The site on uracil-DNA glycosylase posed a mixed chemical problem: its loops placed exposed leucine, proline and aromatic side chains among polar groups, so a binder had to cover nonpolar surface while replacing the hydrogen bonds those groups lost to water. The binder was a nanobody, numbered sequentially along its chain. All structures were computed, and the effect of each edit on binding was likewise predicted rather than measured.

Target sequence: MPYTRHALREYERRSRVEQVLPPKADIFAWTRYAAPEDIKVVILGQDPYHSRGQAHGLAFSVNRGVPVPPSLQNIYAAVQKNFPGAPRPSHGCLEDWARRGVLLLNTSLTVRSGAPGSHSSLGWGRLVHAVLARLSAESGPLVFMLWGAHAQRAFGAAGKRHLVLTYSHPSPLSRAPFVHCTHFAEANAFLEQHGRGGVDWSIV

Starting nanobody: EVQLVESGGGLVQTGDSLRLSCAASGSTSGVDQSAWFRQAPGKQRELVARVSSDGSTSYADFAKVRFTISRDTAKQTVYLQMSSLRPEDTAVYYCAVDISNLLYWGQGTQVTVSS

Co-folded model of the target and the binder:
């Protein structure tokens, strides 16, 4: 893909003069947990966490041993409200969601350490758009979860067979508290209606 | 590293106006939400106003008429314009910003309104 070559070329140029996150091996981690045909849900993030040791290539996810960030704490609270009795995870690693068909995709795949948004023009946006367009065209019915204005603006059109869910960003500063977001239950109802089975949103 | 620096506080008289500023260092984008909070002595910190990346705003009831929150994205600065100040507005005012899912707070700026 020409978008991939361009973005990687710019990444290599930047990595020679600045610390880039996540580590190179993790930039495409979002591709390695489920086959494209097994993807059920897409969650869009903006860019990787910009402090060393946090990001590992999955949107909203942090490495084990890293404190759970405030937005992810709110996501966990919403999951518990959607599914009473769900355990509260003590870590922020979302690899189990990725294995279960949740695509955790940032619209910028890299960032300079300490400088959020610094790679937003590096060319990742065109690559991510192409990936989403292809997934939408070639997959069974999907659920897209678009939290906040950035994700909603970054998302293109989806085919009519897909479910597109919008809500406020999970930030503690958002006007609508994220704990009331019902997207997890709505996604499961949709997926079950279409014979795909729901997602087990629990994390241990 | 991202740091928030508030300025513009001080001692003023009832009826005066003040403009608080919150400058973010080290960030050019990724700001989802910005907000001002305040904390009077012996009271809990309370929301004053918020503004999202799409420009939409919301205000606490006490602030809706007299205070205006705004952003200058080119300067990476959030403002709180306060007018018709009253003694009950006396508090430490804190800036808060969510940047790429991380929440940052400033150290606060004192506003004191005398009769």
């Amino acid at each position: 893909m020409p978008y991939t070559r361009h973005a990687l070329r710019e990444y290599e140029r930047r990595s020679r003069v600045e610390q880039v996150l996540p580590p190179k091996a993790d930039i495409f981690a979002w591709t390695r947990y489920a086959a494209p045909e097994d993807i059920k849900v897409v969650i869009l993030g903006q860019d990787p966490y910009h402090s060393r040791g946090q990001a590992h290539g999955l949107a909203f996810s942090v490495n084990r041993g890293v404190p759970v960030p405030p937005s992810l704490q709110n996501i966990y609270a919403a999951v518990q409200k959607n599914f009473p009795g769900a355990p509260r995870p003590s870590h922020g690693c979302l690899e189990d969601w990725a294995r279960r068909g949740v695509l955790l995709l940032n619209t910028s795949l890299t960032v300079r350490s300490g400088a959020p948004g610094s790679h937003s023009s590096l060319g990742w946006g065109r690559l991510v758009h192409a990936v989403l367009a292809r997934l939408s065209a070639e997959s069974g019915p999907l659920v897209f979860m678009l939290w906040g204005a950035h994700a909603q603006r970054a998302f293109g059109a989806a085919g009519k067979r897909h479910l597109v869910l919008t809500y406020s960003h999970p930030s503690p500063l958002s006007r609508a508290p994220f704990v009331h977001c019902t997207h997890f239950a709505e996604a499961n109802a949709f997926l079950e209606q279409h014979g795909r089975g729901g997602v087990d949103w629990s994390i241990v | 590293e991202v740091q928030l620096v508030e300025s513009g506080g001080g001692l003023v008289q009832t009826g005066d106006s003040l403009r608080l500023s919150c400058a973010a260092s080290g960030s050019t984008s990724g700001v989802d939400q910005s907000a001002w909070f305040r904390q009077a002595p012996g009271k809990q910190r309370e929301l004053v106003a918020r503004v999202s990346s799409d420009g939409s705003t919301s205000y606490a009831d006490f602030a809706k008429v007299r205070f205006t929150i705004s952003r200058d994205t080119a300067k990476q600065t959030v403002y709180l314009q306060m007018s018709s100040l009253r003694p009950e507005d006396t508090a430490v005012y804190y800036c808060a910003v969510d940047i790429s899912n991380l929440l940052y707070w400033g150290q606060g700026t004192q506003v004191t309104v005398s009769s």

Initially, the binder's Q33, F37, A96 and L103 surrounded target L173, and its R50 hydrogen-bonded to that leucine's backbone. From CDR3, D98 bonded to target S171, S100 to D47, N101 to S71 and H169, and Y104 to H50. Each mutant of the binder was built on, and compared with, the best design so far, called the template.

The R50F and L102W mutant was less likely to bind, by the model. Phenylalanine could not reproduce the arginine's hydrogen bond to the target L173 backbone, and tryptophan added bulk where leucine had rested against target Y49 and H50. Either could have mattered, but the mutant was not placed reliably enough to tell.

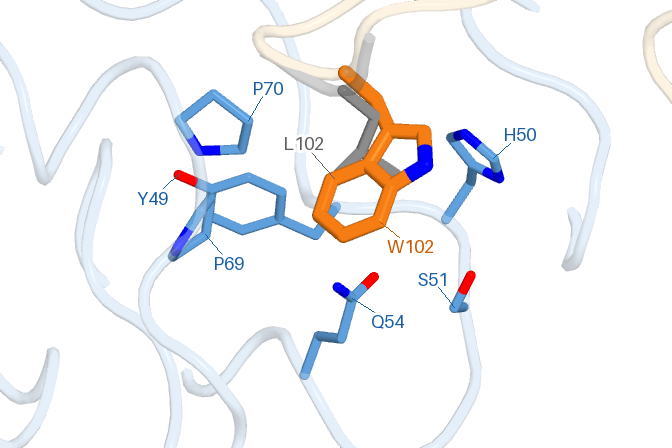
Binder edit L102W near target Y49, H50 and Q54, with the old side chain gray, the new one orange and target residues blue. Each close-up shows one of several predicted models, with close polar atoms joined by dashes; only those that persist from model to model count as bonds in the text.

Pairing R50K with N101R also lowered the predicted likelihood of binding. Lysine kept the charge but had less reach toward the target L173 backbone, while arginine was probably a poor fit where the compact N101 had met target Y49, F60 and S71. The new contacts were uncertain, and the starting design remained the template.

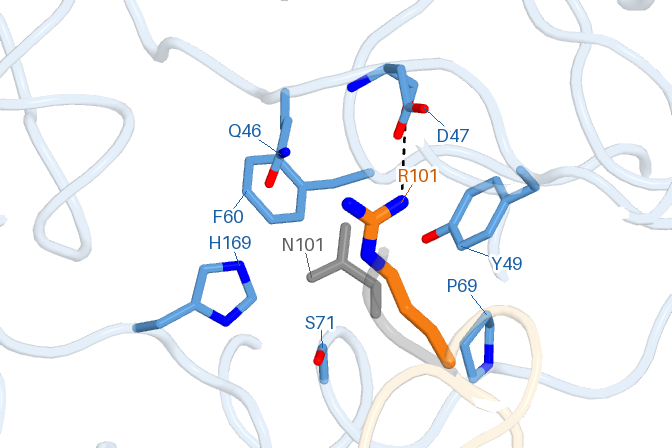
Binder edit N101R among target Y49, F60, S71 and H169.

With S29F and V31P, the nanobody was more likely to bind, by the model. In CDR1, S29 had only grazed target P116 and G117, whereas F29 lay against both and reached Q46, D47 and S120. Binder T28 also gained a backbone hydrogen bond with target P116, although two CDR3 residues lost some packing. Neither valine nor proline at position 31 held a steady contact. The ring plausibly buried more surface and proline may have stiffened the loop, but their effects were not separated. Both entered the template.

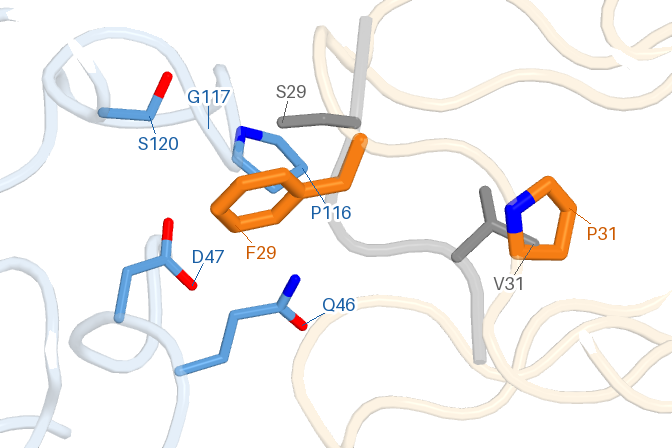
Binder edits S29F and V31P beside target Q46, D47, P116, G117 and S120.

The model rated the S100Y and N101W mutant far less likely to bind. Two bulky aromatics replaced small polar residues that had hydrogen-bonded to target D47 and H169. No dependable arrangement emerged, so crowding of this part of CDR3 remained an inference.

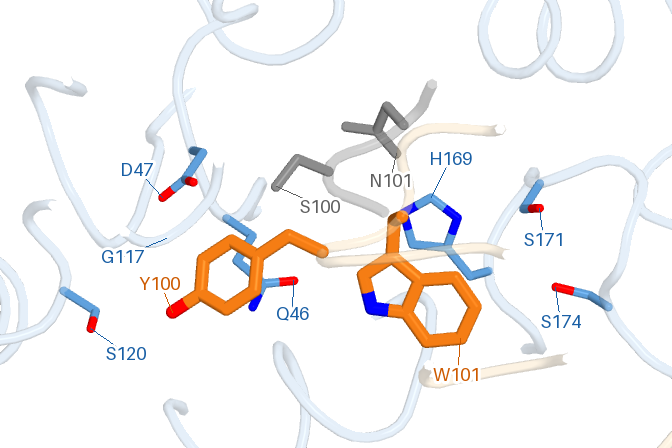
Binder edits S100Y and N101W near target Q46, D47 and H169.

Combining S34W and S58F made predicted binding far less likely. Binder S34 had sat at the margin of target L173, and S58 had lain against target R175. Large rings may not have fitted where serines had, although the complex was too uncertain to show a clash.

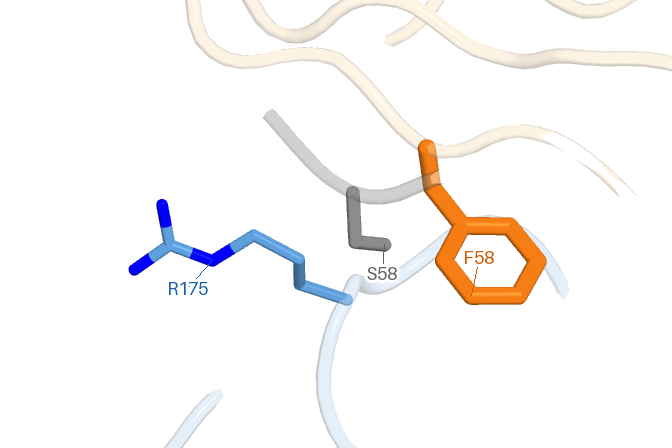
Binder edit S58F beside target R175.

The double glycine mutant, S100G and Y104G, was far less likely to bind in the model. It lacked the side chains that had hydrogen-bonded to target D47 and H50, and glycine probably loosened CDR3 as well. Its own contacts could not be assigned.

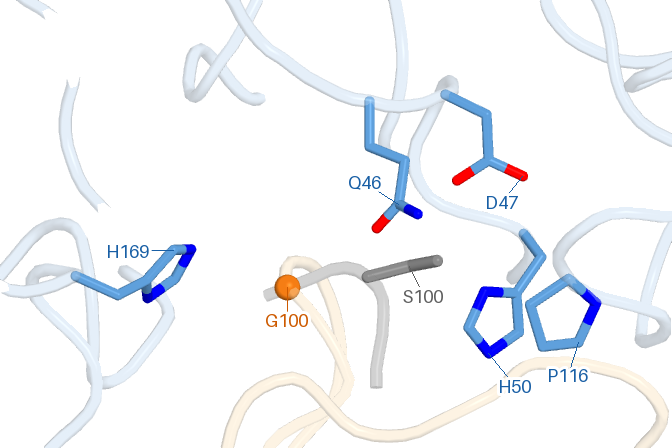
Binder edit S100G, laid onto the template's pose, near target Q46, D47 and P116.

After D32I and A35G, the computed likelihood of binding fell. Binder D32 had only brushed target Q46, and A35 target L173, so the old contacts explained little, and the new ones were unresolved. A disturbance of CDR1 and its supporting strand was one possibility.

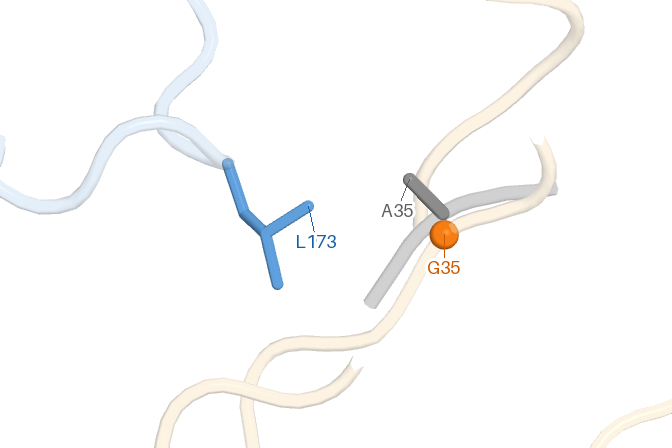
Binder edit A35G next to target L173.

The L102Q and Y104H mutant was more likely to bind, by the model. Glutamine kept the leucine's contact with target Y49 and H50 and added hydrogen bonds to H50 and Q54. Meanwhile, H104 lost the tyrosine's bond to target H50 and made only light contact. An amide seemed suited to this partly aromatic, partly polar patch, although neither edit was tested alone. Both were carried forward.

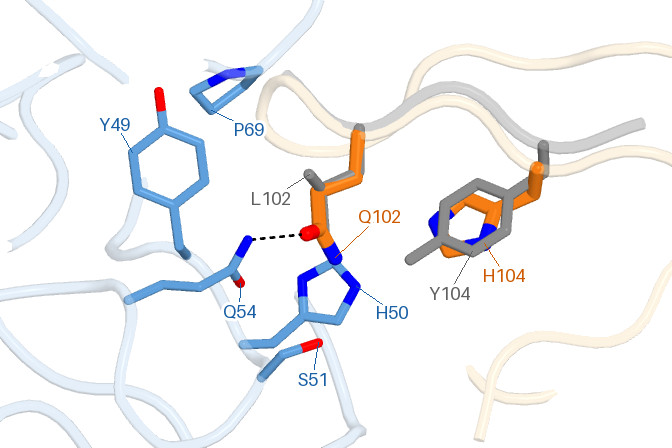
Binder edits L102Q and Y104H beside target Y49, H50, S51 and Q54.

Introducing D32F and D98R left the nanobody far less likely to bind, as modelled. D32 had been peripheral, but D98 had hydrogen-bonded to target S171, and arginine replaced that short acceptor with a long, positively charged donor. This was a plausible cause, but without a trustworthy structure D32F could not be excluded.

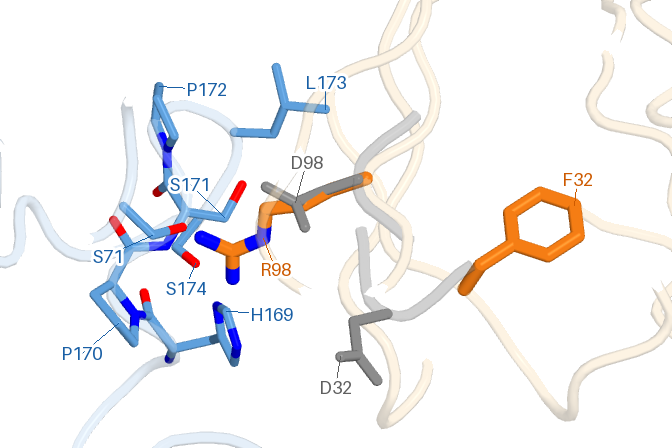
Binder edits D98R and D32F, superimposed on the template's pose, near target H169, S171 and L173.

For Q33H with S34R, the predicted likelihood of binding rose. H33 retained the glutamine's contacts with target L173 and S174 and extended them to S171, while R34 just reached L173, where serine had by then made no steady contact. Elsewhere, binder P31 met target H150 and R50 bonded to the target P172 backbone, though S27 and T28 lost hydrogen bonds to target P116. Fuller coverage of the loop bearing L173 may have outweighed those losses. The pair joined the template.

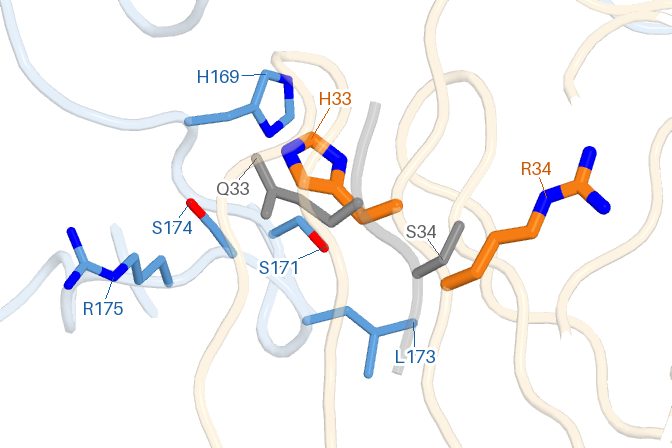
Binder edits Q33H and S34R alongside target S171, L173 and S174.

By the model, the D54R and I99L mutant was far less likely to bind. D54 had skimmed target A149, whereas R54 brought a positive charge close to target R153, suggesting repulsion. L99 still lay against target P116, as isoleucine had, although its different branching could have contributed. Binder P31 and H33 also lost contact with target H150 and S171, respectively.

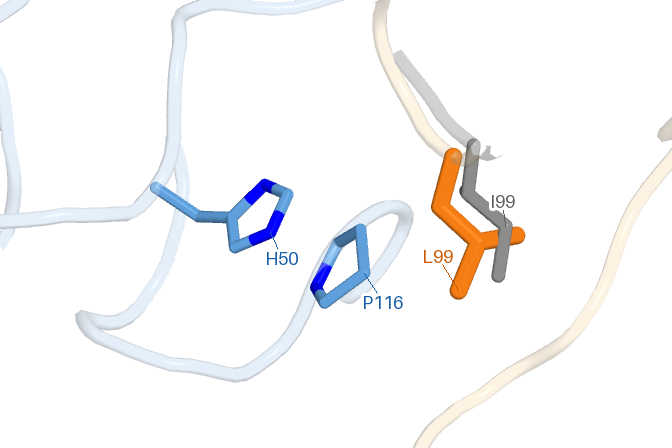
Binder edit I99L with target H50 and P116.

Predicted binding became far less likely with P31F and D98T. Proline had rested against target Q46 and H150, and phenylalanine both enlarged that residue and freed its backbone. Threonine lacked the carboxylate with which D98 could accept a hydrogen bond from target S171. Either change may have been costly, but the mutant's placement was unresolved.

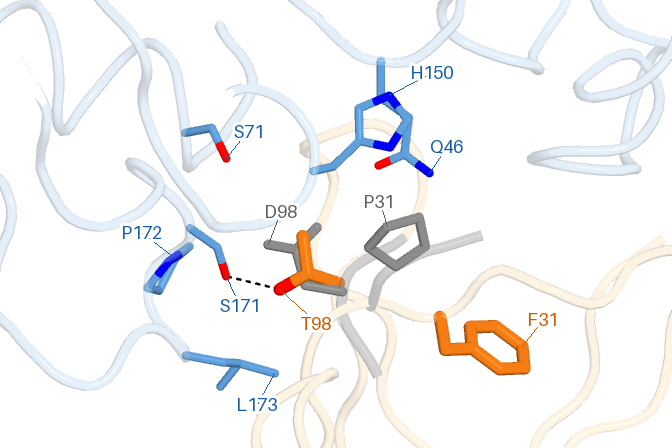
Binder edits D98T and P31F near target Q46, H150, S171 and L173.

The mutant carrying S27N and N101Y was far less likely to bind, according to the model. N27 preserved the contact with target A115. Y101, however, gave up the asparagine's contacts with target Y49, F60 and S71, including the S71 hydrogen bond, and lay instead against Q46, H150 and H169. The nanobody shifted, and its H33 lost contact with target S171 and L173, as though the ring were too large for the original pocket.

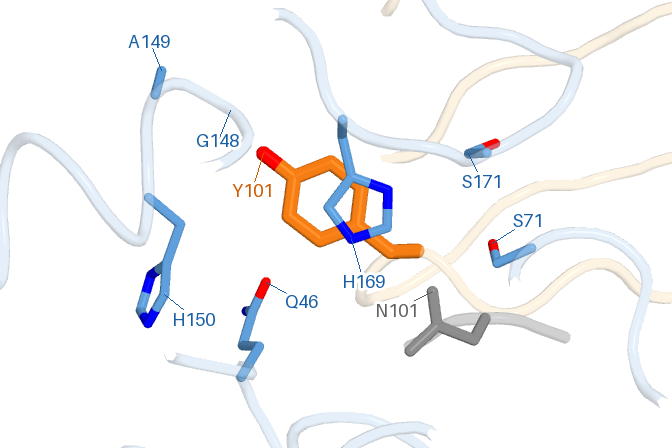
Binder edit N101Y among target Q46, S71, H150 and H169.

Together, R34K and T57D made binding less likely in the model. Position 34 remained marginal to target L173, and position 57 to target R175, so direct contacts did not explain the result. The cost may have been indirect, since binder R50 and Q102 lost hydrogen bonds to the backbones of target P172 and H50.

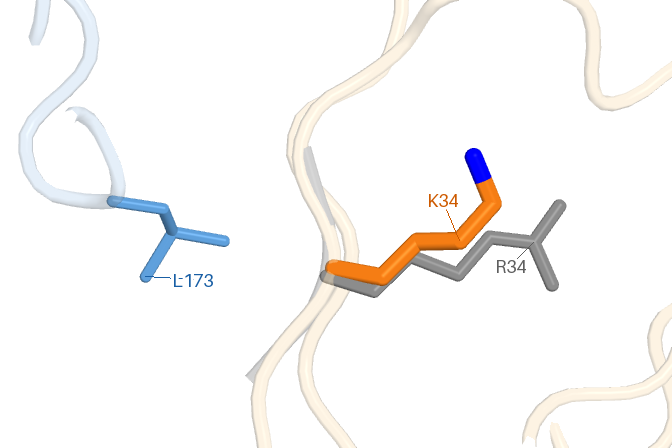
Binder edit R34K beside target L173.

The edits P31E and L103T sharply reduced the computed likelihood of binding. E31 formed new hydrogen bonds with target Q46 and the backbone of A149 and H150. However, the smaller, more polar T103 only brushed target L173, which leucine had covered, and binder R50 and Q102 lost bonds to the target backbone. The gains at position 31 apparently did not compensate.

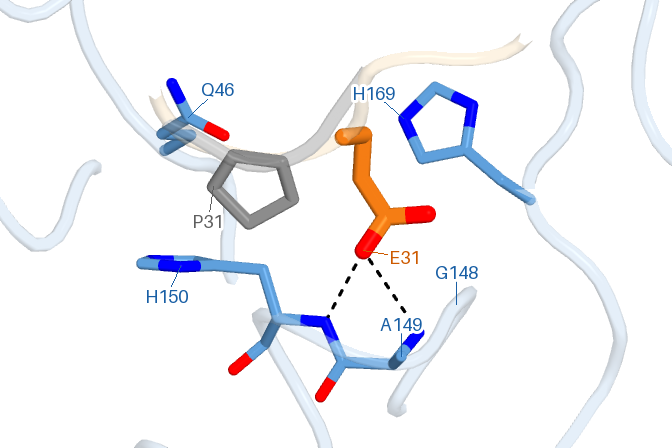
Binder edit P31E near target Q46, A149, H150 and H169.

With P31V and S100D, the nanobody was far less likely to bind, by the model. Restoring valine removed the proline that had met target Q46 and H150. Aspartate placed an acid where serine had hydrogen-bonded to target D47, so repulsion was a reasonable inference, although no reliable geometry confirmed it.

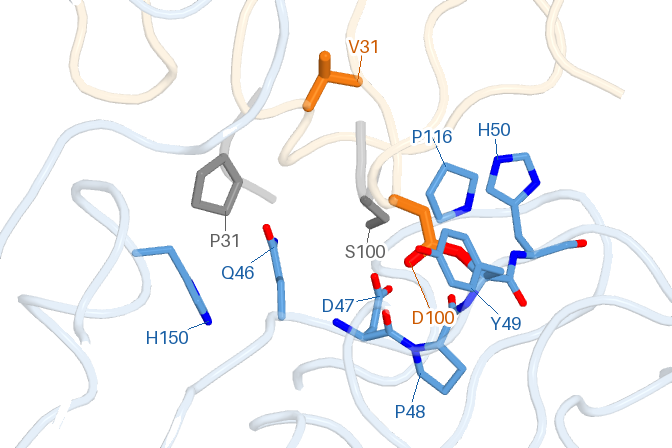
Binder edits S100D and P31V near target Q46, D47 and H150.

The single edit I99V made the nanobody more likely to bind, by the model. Valine kept the contact with target P116 with one less carbon. Binder S27 regained its packing and hydrogen bond with P116, and the P31 backbone bonded to target Q46, while E1 lost a backbone bond to target G114. The smaller side chain may have let CDR1 settle closer. V99 was retained in the template.

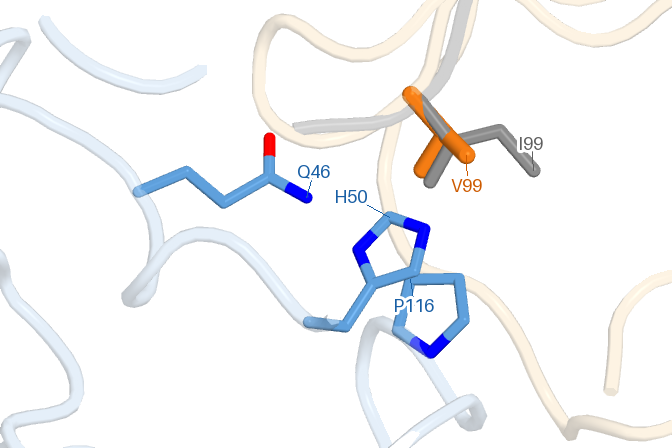
Binder edit I99V beside target Q46, H50 and P116.

The P31I and Q102R mutant came out far less likely to bind in the model. P31 had engaged target Q46 and H150, and Q102 had hydrogen-bonded to target H50, S51 and Q54. Isoleucine lacked proline's backbone constraint, and arginine, longer and unable to accept hydrogen bonds through its side chain, probably could not replace the amide. The new contacts remained undetermined.

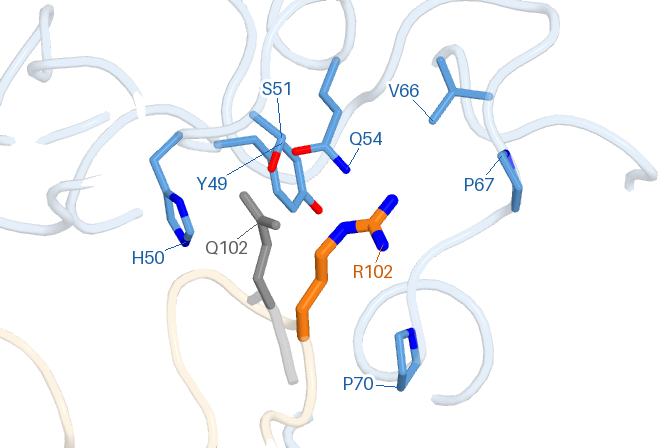
Binder edit Q102R among target Y49, H50, S51 and Q54.

The best design overall carried S29F, V31P, Q33H, S34R, I99V, L102Q and Y104H. By the model, it was far more likely to bind than the starting nanobody, and its interface was predicted with moderate confidence.

Final nanobody: EVQLVESGGGLVQTGDSLRLSCAASGSTFGPDHRAWFRQAPGKQRELVARVSSDGSTSYADFAKVRFTISRDTAKQTVYLQMSSLRPEDTAVYYCAVDVSNQLHWGQGTQVTVSS

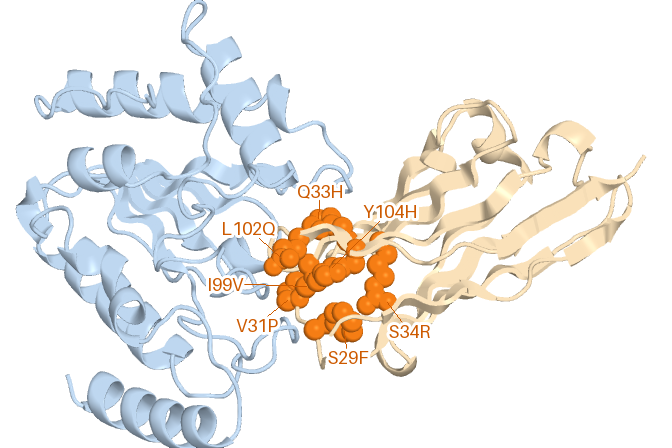
The whole final complex, with the target pale blue, the binder pale orange and side chains that differ from the start as orange spheres.

The predictions favored a compact, polar CDR3 core flanked by nonpolar contacts. In the core, they favored an acceptor at binder D98 for target S171, a small hydroxyl at S100 for target D47, a short amide at N101 for target Y49, F60 and S71, and a longer amide at Q102 for target H50, S51 and Q54. Target L173 was best enclosed by binder H33, A35, F37 and L103, with R50 donating hydrogen bonds to the neighboring target backbone. Target P116 suited an aromatic ring at binder position 29 and a small branched residue at 99, while proline at 31 sat against target Q46 and H150.

The predictions disfavored mutants with large side chains at binder positions 100 and 101, tryptophan or arginine at 102, added glycines, or replacements for P31, R50, D98 or L103. They also argued against an acid beside target D47 or a base beside target R153. Only I99V was tested alone, so the other preferences were inferred from paired edits and modelled contacts.